# Shaping a nanobody against D-dopachrome decarboxylase

Our target is D-dopachrome decarboxylase from the scallop family, Pectinidae.

Target sequence: MPFIMCYTNLTKDKLPDEFAKWISELVSEVLTKPMEKITTTVSTDIDMMRMGSSGPTMMVQIHSIGVFDAERNPGYTEKFIKAIHEKLEVPPNRVVLQYLPVDKVMVGNVP

Starting nanobody, numbered sequentially along the chain: EVQLVESGGGLVQPGGSLRLSCAASGRISSINNMGWYRQAPGKGRELVAGIQDSGDYTGYADSVKGRFTISRDNAKNTLYLQMNSLRPEDTAVYYCAFPDFGRSGGSYYYKKYWGQGTLVTVSS

Here is the predicted structure of the unmutated complex.
């Protein structure tokens, strides 16, 4: 049950149409999780600073069950950075991933 | 560029089995994740099973868990889907996908390749 929170200082008009769908599909591919298990929020026009700069930045927080560990996470990061940079032209060093493992009992939803 | 060719679809009775294959050819620069998707009439394309580039990690749609098994043979650049205990609701066109995460000309790129699909019909 991945939860995806995207935060960016890009304005909404700088994102492609249906970006929430696009990032959900990317996460589904990279984590091998079905789309029907993914919930996504995209927040634009946010005041952001990274490495002393207010330049274009995207932070992606991904909460998920059973997919994150020290061996797998670097490969995920490389894939996400490549795809997001190509899609949005955010510099690779300004795309930030945060992986948040979730225990199944901490997720409340209907089946 | 990468070309994907699915095979192994057909007509099968409920409870039967099929094995799908997806042969990848062309300019394959590295091992990437691969997946099987399906599209039933009147529905969107959905992930059925995925396998990560290492081959050690797989993911399945809930509707197929315990019945379908994804595997890959990297020496042959071939992806497989073993489908057991088939049900009428498994009827769909099945597609393989190859999301290529790489570099071209010093730039990052991401491109998703799809096969033409193979029809699976589960009916008595």
């Amino acid at each position: 049950m991945p939860f995806i929170m995207c935060y960016t200082n890009l304005t909404k008009d700088k994102l492609p149409d249906e970006f929430a769908k696009w990032i959900s599909e990317l996460v589904s591919e990279v984590l091998t999780k079905p789309m029907e298990k993914i919930t996504t929020t995209v927040s634009t026009d946010i005041d952001m600073m990274r490495m002393g700069s207010s330049g274009p930045t995207m932070m992606v927080q991904i909460h998920s069950i059973g997919v994150f560990d020290a061996e797998r996470n670097p490969g995920y990061t490389e894939k996400f950075i490549k795809a997001i940079h190509e899609k949005l032209e955010v510099p690779p060093n300004r795309v930030v991933l945060q992986y948040l493992p979730v225990d199944k009992v901490m997720v409340g939803n209907v089946p | 560029e990468v070309q994907l060719v699915e095979s192994g679809g057909g007509l099968v009775q409920p409870g039967g089995s099929l094995r799908l294959s997806c042969a990848a050819s062309g300019r394959i620069s590295s091992i990437n994740n691969m997946g099987w998707y399906r599209q039933a009439p009147g529905k969107g394309r959905e992930l059925v099973a995925g396998i990560q580039d290492s081959g050690d990690y797989t993911g399945y749609a809930d509707s197929v868990k315990g019945r379908f098994t994804i595997s890959r043979d990297n020496a042959k650049n071939t992806l497989y889907l073993q489908m057991n205990s088939l049900r009428p609701e498994d009827t769909a066109v099945y597609y393989c996908a190859f999301p290529d995460f790489g570099r071209s000309g010093g730039s990052y790129y991401y491109k998703k390749y799809w096969g033409q699909g193979t029809l699976v019909t589960v009916s008595s």

Every structure and binding outcome here comes from a prediction model, not from measurement.

## Candidate 1

We begin in the nanobody's CDR2, with leucine in place of Gln52, which hydrogen-bonds to the target's Thr32 and Tyr76. This substitution is predicted to diminish binding sharply, and no reliable complex emerges. Leucine is similar in size but cannot make those bonds, so the amide probably matters. The starting design remains the current lead.

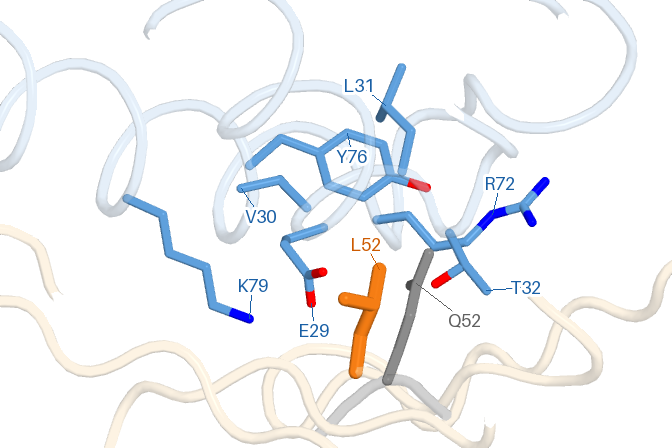
Leucine in place of Gln52 near the target's Thr32 and Tyr76, with the old side chain gray, the new one orange and target residues blue. The close-ups each come from a single predicted structure, whose polar contacts are dashed; a bond that most other predictions lack is treated as absent in the text.

## Candidate 2

Next door, we try alanine in place of Ile51, which only grazes the target's Thr32. Computed binding hardly moves. Alanine grazes Thr32 too, although the nanobody's Gln52 and Tyr110 lose hydrogen bonds to target Tyr76 and Glu29, respectively. Bulk here seems to add little, and the current lead stays.

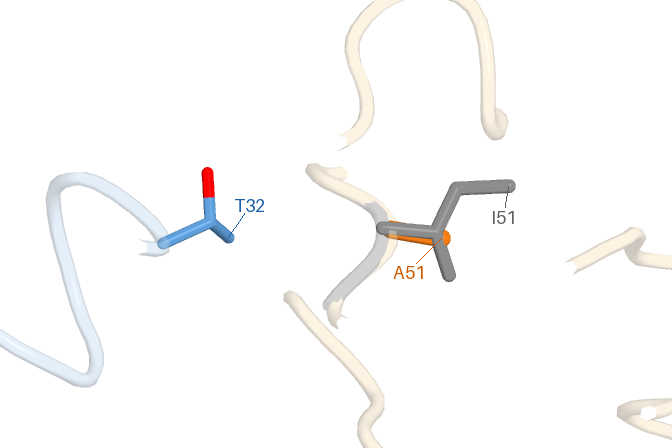
Alanine in place of Ile51, beside target Thr32.

## Candidate 3

Now we combine histidine in place of Tyr57, isoleucine in place of Thr58 and alanine in place of Gly102. In CDR2, Tyr57 rests against target Arg72 and Thr58 brushes target Thr32; in CDR3, Gly102 skims target Lys82.

By the model, this candidate is far less likely to bind, and we drop it. With no trustworthy pose and all the changes made together, we cannot assign blame.

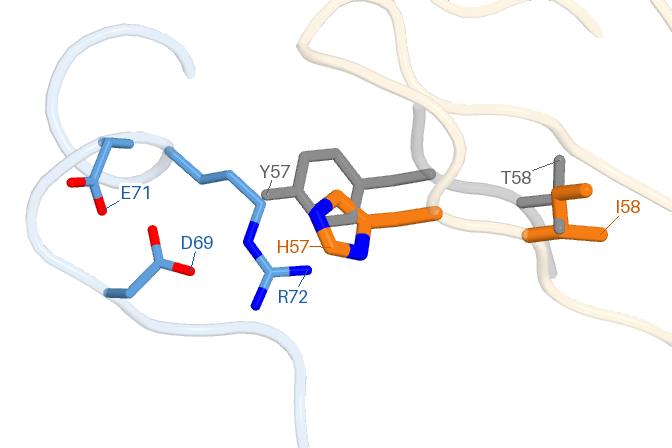
Histidine in place of Tyr57 and isoleucine in place of Thr58, with target Asp69, Glu71 and Arg72.

## Candidate 4

Consider leucine in place of Lys112. This CDR3 lysine lies along the target's Glu29 and forms a salt bridge with it. The substitution is predicted to destabilize the complex severely, leaving no dependable pose. Leucine offers a hydrocarbon surface but no charge, which suggests that Glu29 needs its positive partner. Lysine stays.

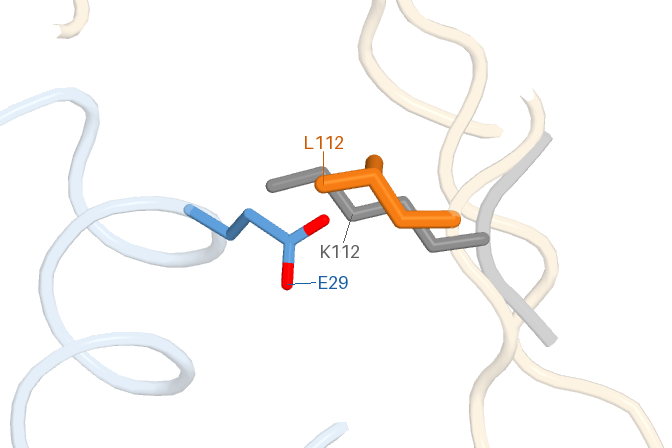
Leucine in place of Lys112, overlaid on the earlier pose beside target Glu29.

## Candidate 5

Here we put tryptophan in place of Tyr108, a CDR3 residue nestled against the target's Ile81, Lys82, His85 and Pro92. Computed binding goes down. Tryptophan loses His85 while keeping the other contacts, perhaps because its broad, rigid ring system fits this patch less well. We keep the current lead.

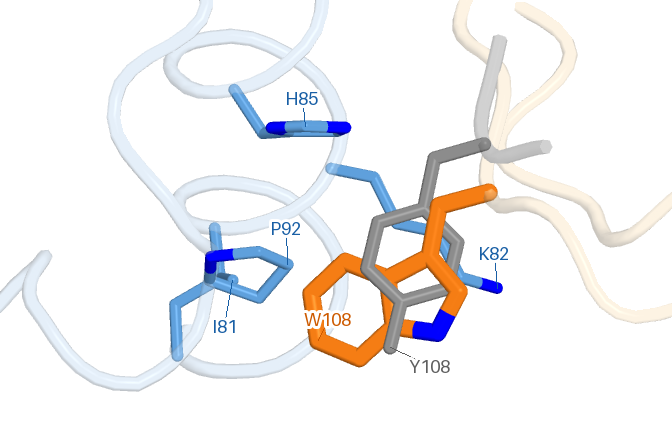
Tryptophan in place of Tyr108, among target Ile81, Lys82, His85 and Pro92.

## Candidate 6

What about arginine in place of Tyr110? This CDR3 tyrosine contacts the target's Trp22, Leu26, Glu29 and Ala83. It also hydrogen-bonds to Glu29 and makes a backbone hydrogen bond with Glu86.

Computed binding falls steeply, and the model cannot place the nanobody with confidence. Despite the nearby glutamates, the hydrophobic part of this site probably needs a ring more than a charge. We retain tyrosine.

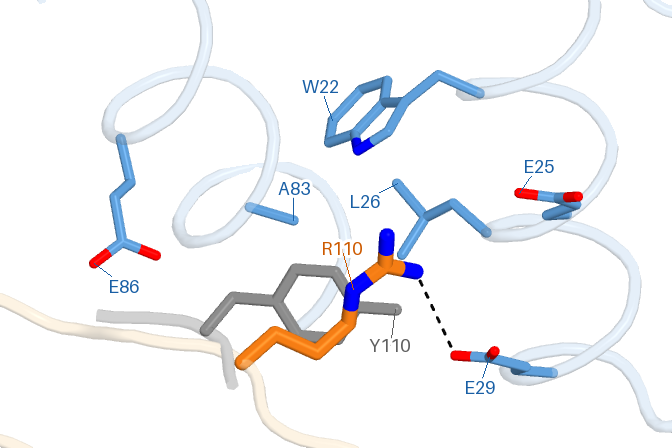
Arginine in place of Tyr110, with target Trp22, Glu25, Leu26, Glu29, Ala83 and Glu86.

## Candidate 7

We return to CDR3's glycine, with aspartate in place of Gly102, which has only glancing contact with target Lys82. The change is predicted to diminish binding greatly, and it yields no convincing pose. An acid might have paired with that lysine, but the loop may need glycine's small size or backbone freedom. That would also fit candidate 3. Glycine remains.

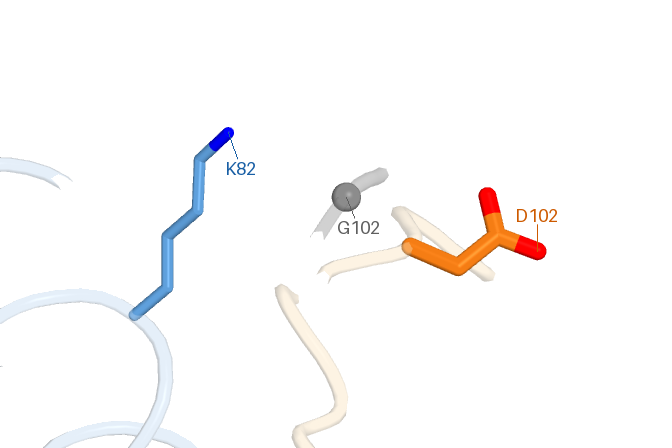
Aspartate in place of Gly102, superimposed on the earlier pose near target Lys82.

## Candidate 8

Now take glutamate in place of Lys112, the salt-bridge partner of target Glu29. The nanobody becomes much less likely to bind, by the model, and has no credible pose. Like charges would now face each other. Together with the leucine result, this argues for a positive charge here, so the current lead stands.

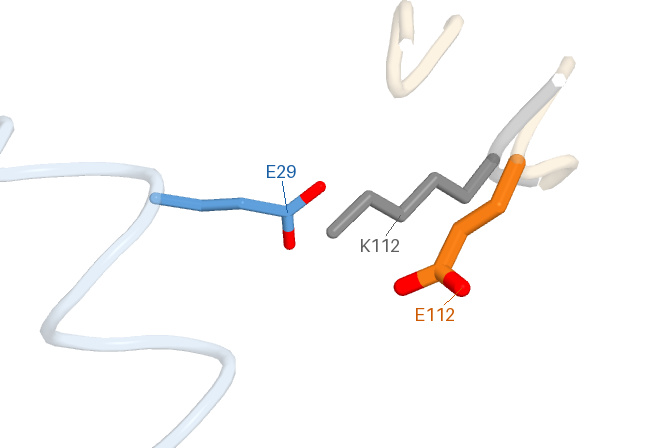
Glutamate in place of Lys112, laid over the earlier pose next to target Glu29.

## Candidate 9

Next comes threonine in place of Arg103, a CDR3 residue with no consistent target contact. This substitution is predicted to boost binding, and the candidate becomes the current lead. Threonine just reaches target Lys82, and the nanobody's Phe101 gains contact with target Ala83. Removing a long, positive side chain near Lys82 may let the loop settle more comfortably.

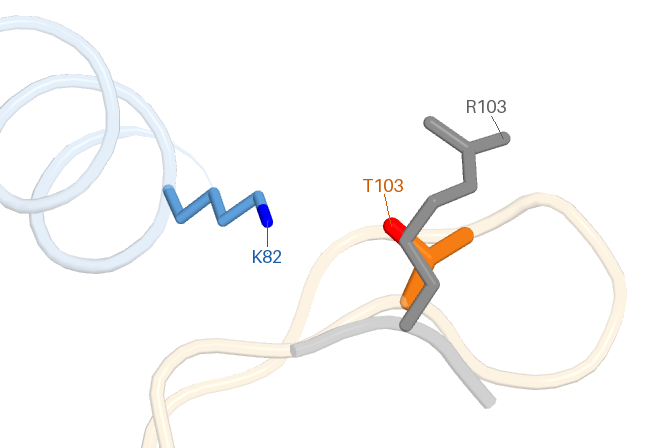
Threonine in place of Arg103, near target Lys82.

## Candidate 10

This candidate carries tryptophan in place of Tyr57, alanine in place of Gly102 and histidine in place of Tyr108. On the target, Tyr57 meets Arg72, Gly102 brushes Lys82, and Tyr108 covers Ile81, Lys82, His85 and Pro92.

The combination is predicted to destabilize the complex badly, and we discard it. No reliable pose is available to explain why. Losing Gly102 is again a suspect, but the other substitutions could equally be responsible.

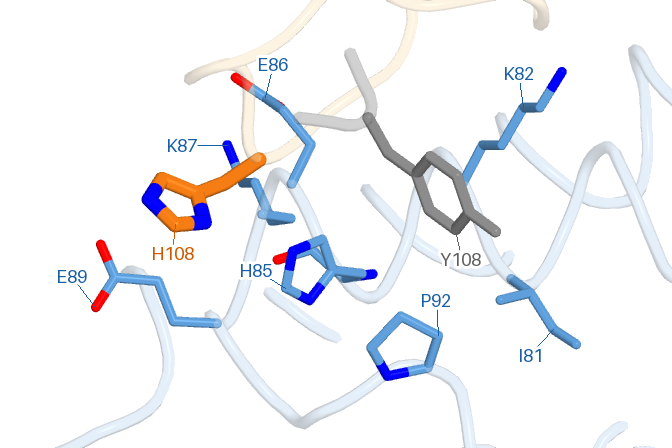
Histidine in place of Tyr108, overlaid on the earlier pose near target Ile81, Lys82, His85 and Pro92.

## Candidate 11

Early in CDR3, we try leucine in place of Pro99, which sits against target Glu29. Computed binding goes up, giving us a new current lead.

Leucine keeps that contact, and the changes appear elsewhere. In CDR1, Ile31 now meets target Glu78 and Lys79, and Asn32 makes a backbone hydrogen bond with Lys79. Meanwhile, the nanobody's Phe101 and Tyr108 lose target Ala83 and Ile81, respectively. Lifting proline's backbone constraint may let the loops reseat.

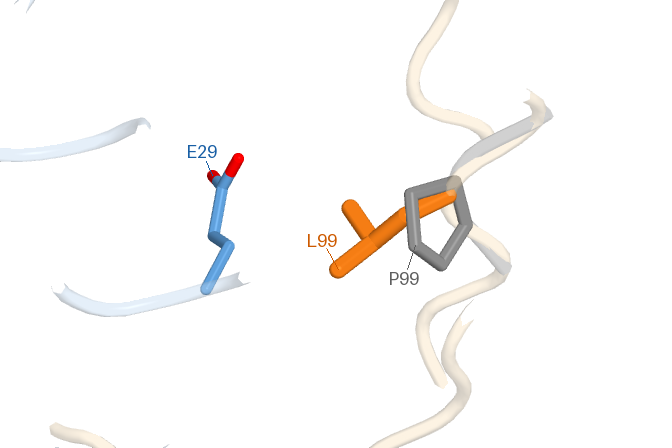
Leucine in place of Pro99, against target Glu29.

## Candidate 12

Further along CDR3, we put isoleucine in place of Phe101. This phenylalanine presses against the target's Leu26, Val30 and Lys79 and has a backbone hydrogen bond with Lys82. The model expects binding to drop drastically and finds no convincing arrangement. Isoleucine is hydrophobic too, but probably cannot fill the space as a flat ring does. Phenylalanine stays.

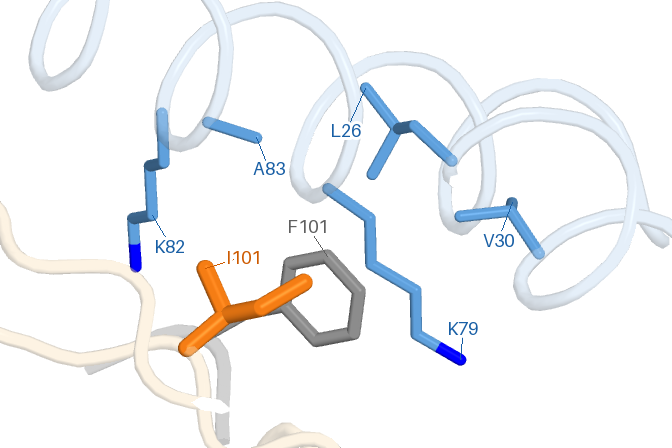
Isoleucine in place of Phe101, with target Leu26, Val30, Lys79, Lys82 and Ala83.

## Candidate 13

Our next substitution is arginine in place of Tyr109, a CDR3 residue in faint contact with target Lys82 and Glu86. Computed binding is essentially unchanged. Arginine's contacts are just as faint, while backbone hydrogen bonding with Lys82 passes from the nanobody's Phe101 to its Thr103 and Ser107. This position seems peripheral, and we keep tyrosine.

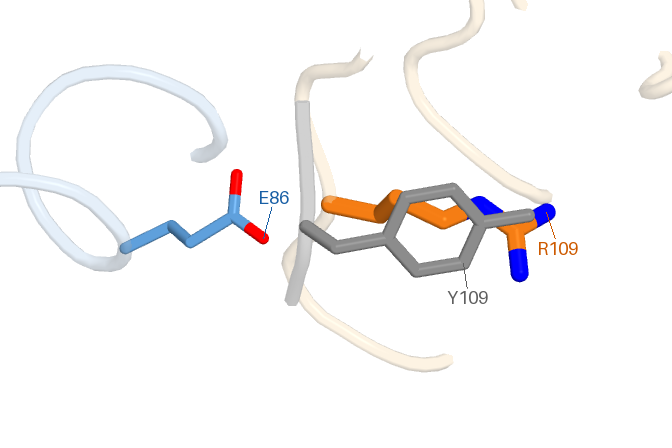
Arginine in place of Tyr109, near target Glu86.

## Candidate 14

Now we try leucine in place of Phe101, whose ring lies against target Leu26, Val30 and Lys79. This is predicted to destabilize the complex profoundly, with no dependable pose. Moving the branch point does not help, so both leucine and isoleucine may lack the necessary reach and flat surface. The current lead holds.

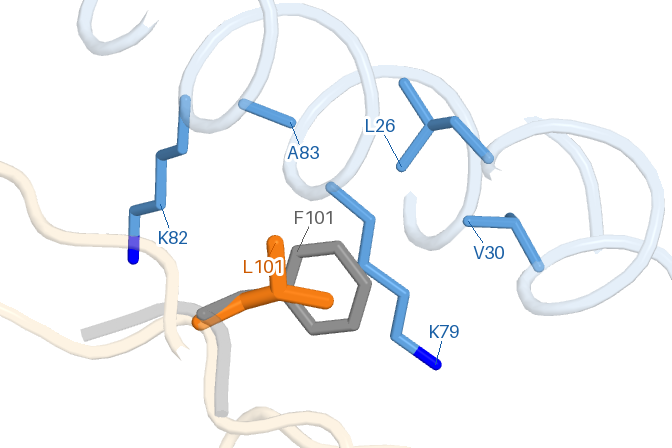
Leucine in place of Phe101, with target Leu26, Val30, Lys79, Lys82 and Ala83.

## Candidate 15

We move to CDR1, with glutamine in place of Ile31, which leans on target Glu78 and Lys79. By the model, this candidate is more likely to bind, and it becomes the current lead.

Glutamine lies against Glu78 and hydrogen-bonds to both it and target Lys82. A longer side chain with a polar tip plausibly suits this charged helix face. That apparently outweighs losing the backbone bond between nanobody Asn32 and Lys79, and framework Leu47's contacts with target Thr32 and Lys33.

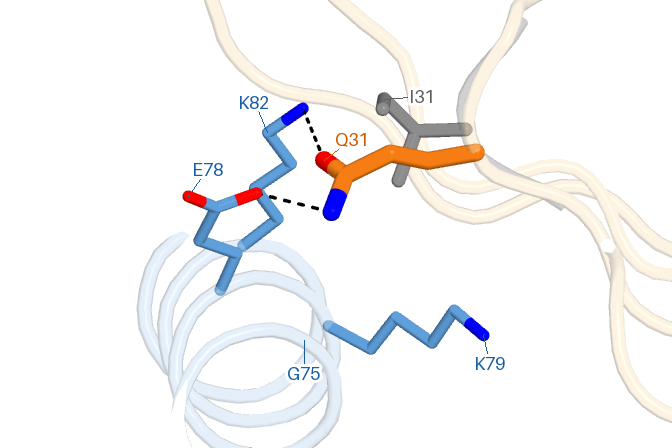
Glutamine in place of Ile31, among target Gly75, Glu78, Lys79 and Lys82.

## Candidate 16

Also in CDR1, consider histidine in place of Asn33, which hydrogen-bonds to the backbone of target Glu29 and Val30, and to target Lys79. The substitution is predicted to diminish binding, so asparagine stays.

Histidine keeps the backbone bonds and rests against Val30 and Lys79, but loses the Lys79 hydrogen bond. The nanobody's Gln31 and Phe101 also lose their packing against target Glu78 and Leu26, respectively. The larger ring may push neighboring contacts apart.

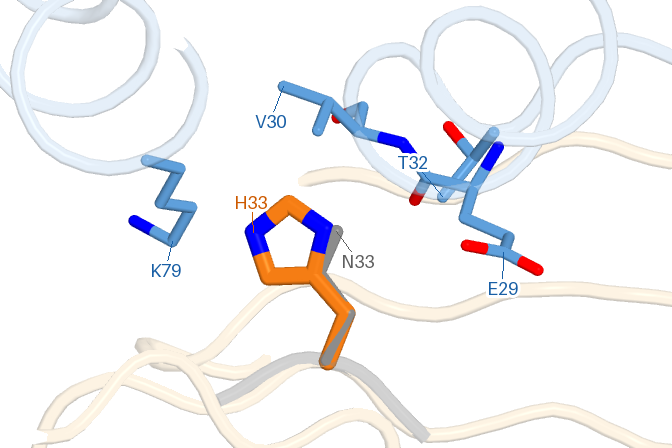
Histidine in place of Asn33, with target Glu29, Val30, Thr32 and Lys79.

## Candidate 17

Here is glycine in place of Phe101, removing the side chain that meets target Leu26, Val30 and Lys79. Computed binding plunges, and no reliable pose remains. Glycine presumably leaves a gap and loosens the loop. As with isoleucine and leucine, the ring appears hard to replace, and we keep it.

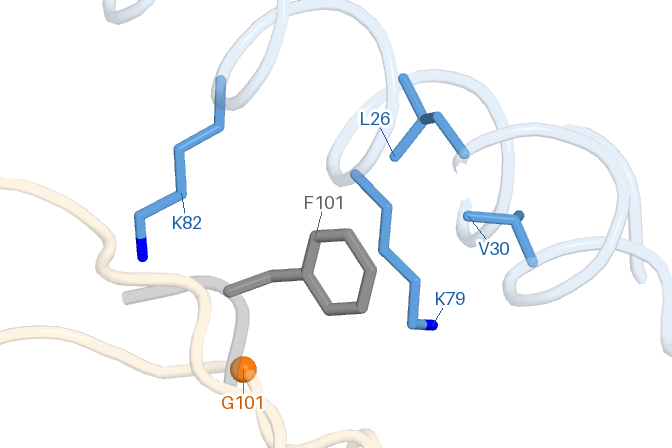
Glycine in place of Phe101, with target Leu26, Val30, Lys79 and Lys82.

## Candidate 18

We now combine tyrosine in place of Gln31, serine in place of Asp56 and methionine in place of Tyr108. Gln31 hydrogen-bonds to target Glu78 and Lys82, Asp56 in CDR2 has no lasting target contact, and Tyr108 lies against target Lys82, His85 and Pro92.

Together they are predicted to stabilize the complex, and this becomes the current lead. Tyr31 trades the hydrogen bonds for packing against target Gly75, Glu78 and Lys79. Met108 keeps its predecessor's contacts and regains target Ile81, while Ser56 still makes no steady contact. The nanobody's Gln52 also settles against target Tyr76. A broad ring at 31 and a flexible chain at 108 may fit better, but no substitution can take the credit alone.

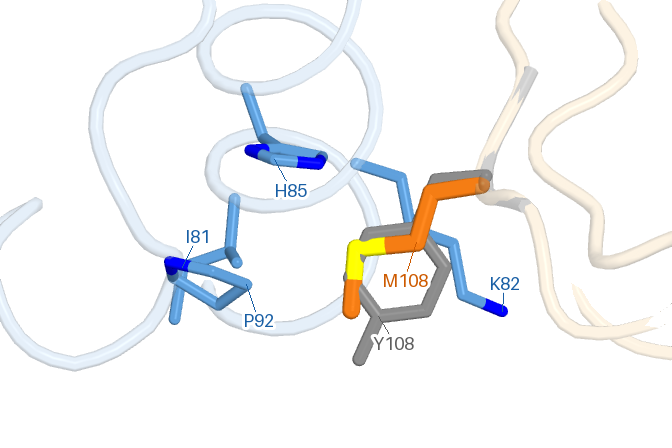
Methionine in place of Tyr108, among target Ile81, Lys82, His85 and Pro92.

## The resulting design

Candidate 18 is our best overall, carrying Tyr31, Ser56, Leu99, Thr103 and Met108. By the model, it is far more likely to bind than the starting nanobody, and its interface is predicted with confidence.

Final sequence: EVQLVESGGGLVQPGGSLRLSCAASGRISSYNNMGWYRQAPGKGRELVAGIQDSGSYTGYADSVKGRFTISRDNAKNTLYLQMNSLRPEDTAVYYCAFLDFGTSGGSMYYKKYWGQGTLVTVSS

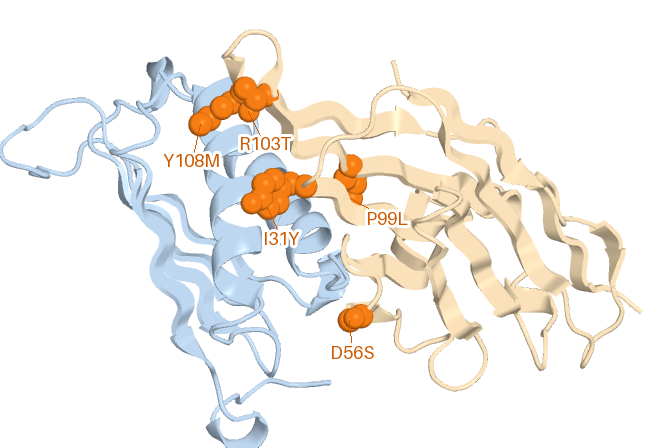
The whole final complex, with the target pale blue, the nanobody pale orange and side chains that differ from the start as orange spheres.

## What this target wants

The predictions favor aromatic anchors in CDR3: Phe101 against target Leu26, Val30 and Lys79, and Tyr110 against target Trp22, Leu26 and Ala83. They also favor Lys112's positive charge opposite target Glu29, and the hydrogen-bonding amides of nanobody Asn33 and Gln52. The nanobody's Asp53 and Asp62 form salt bridges with target Lys79 and Lys37, respectively, though neither was varied.

The predicted gains come around these anchors, from leucine at nanobody position 99, threonine at 103 and glutamine at 31. Tyrosine at 31 and methionine at 108 are favored as part of a combination.

The predictions advise against losing either aromatic anchor, neutralizing or reversing the charge at 112, and replacing Gln52 with leucine. They also disfavor histidine at 33, tryptophan at 108 and aspartate at 102, where glycine looks the safest choice.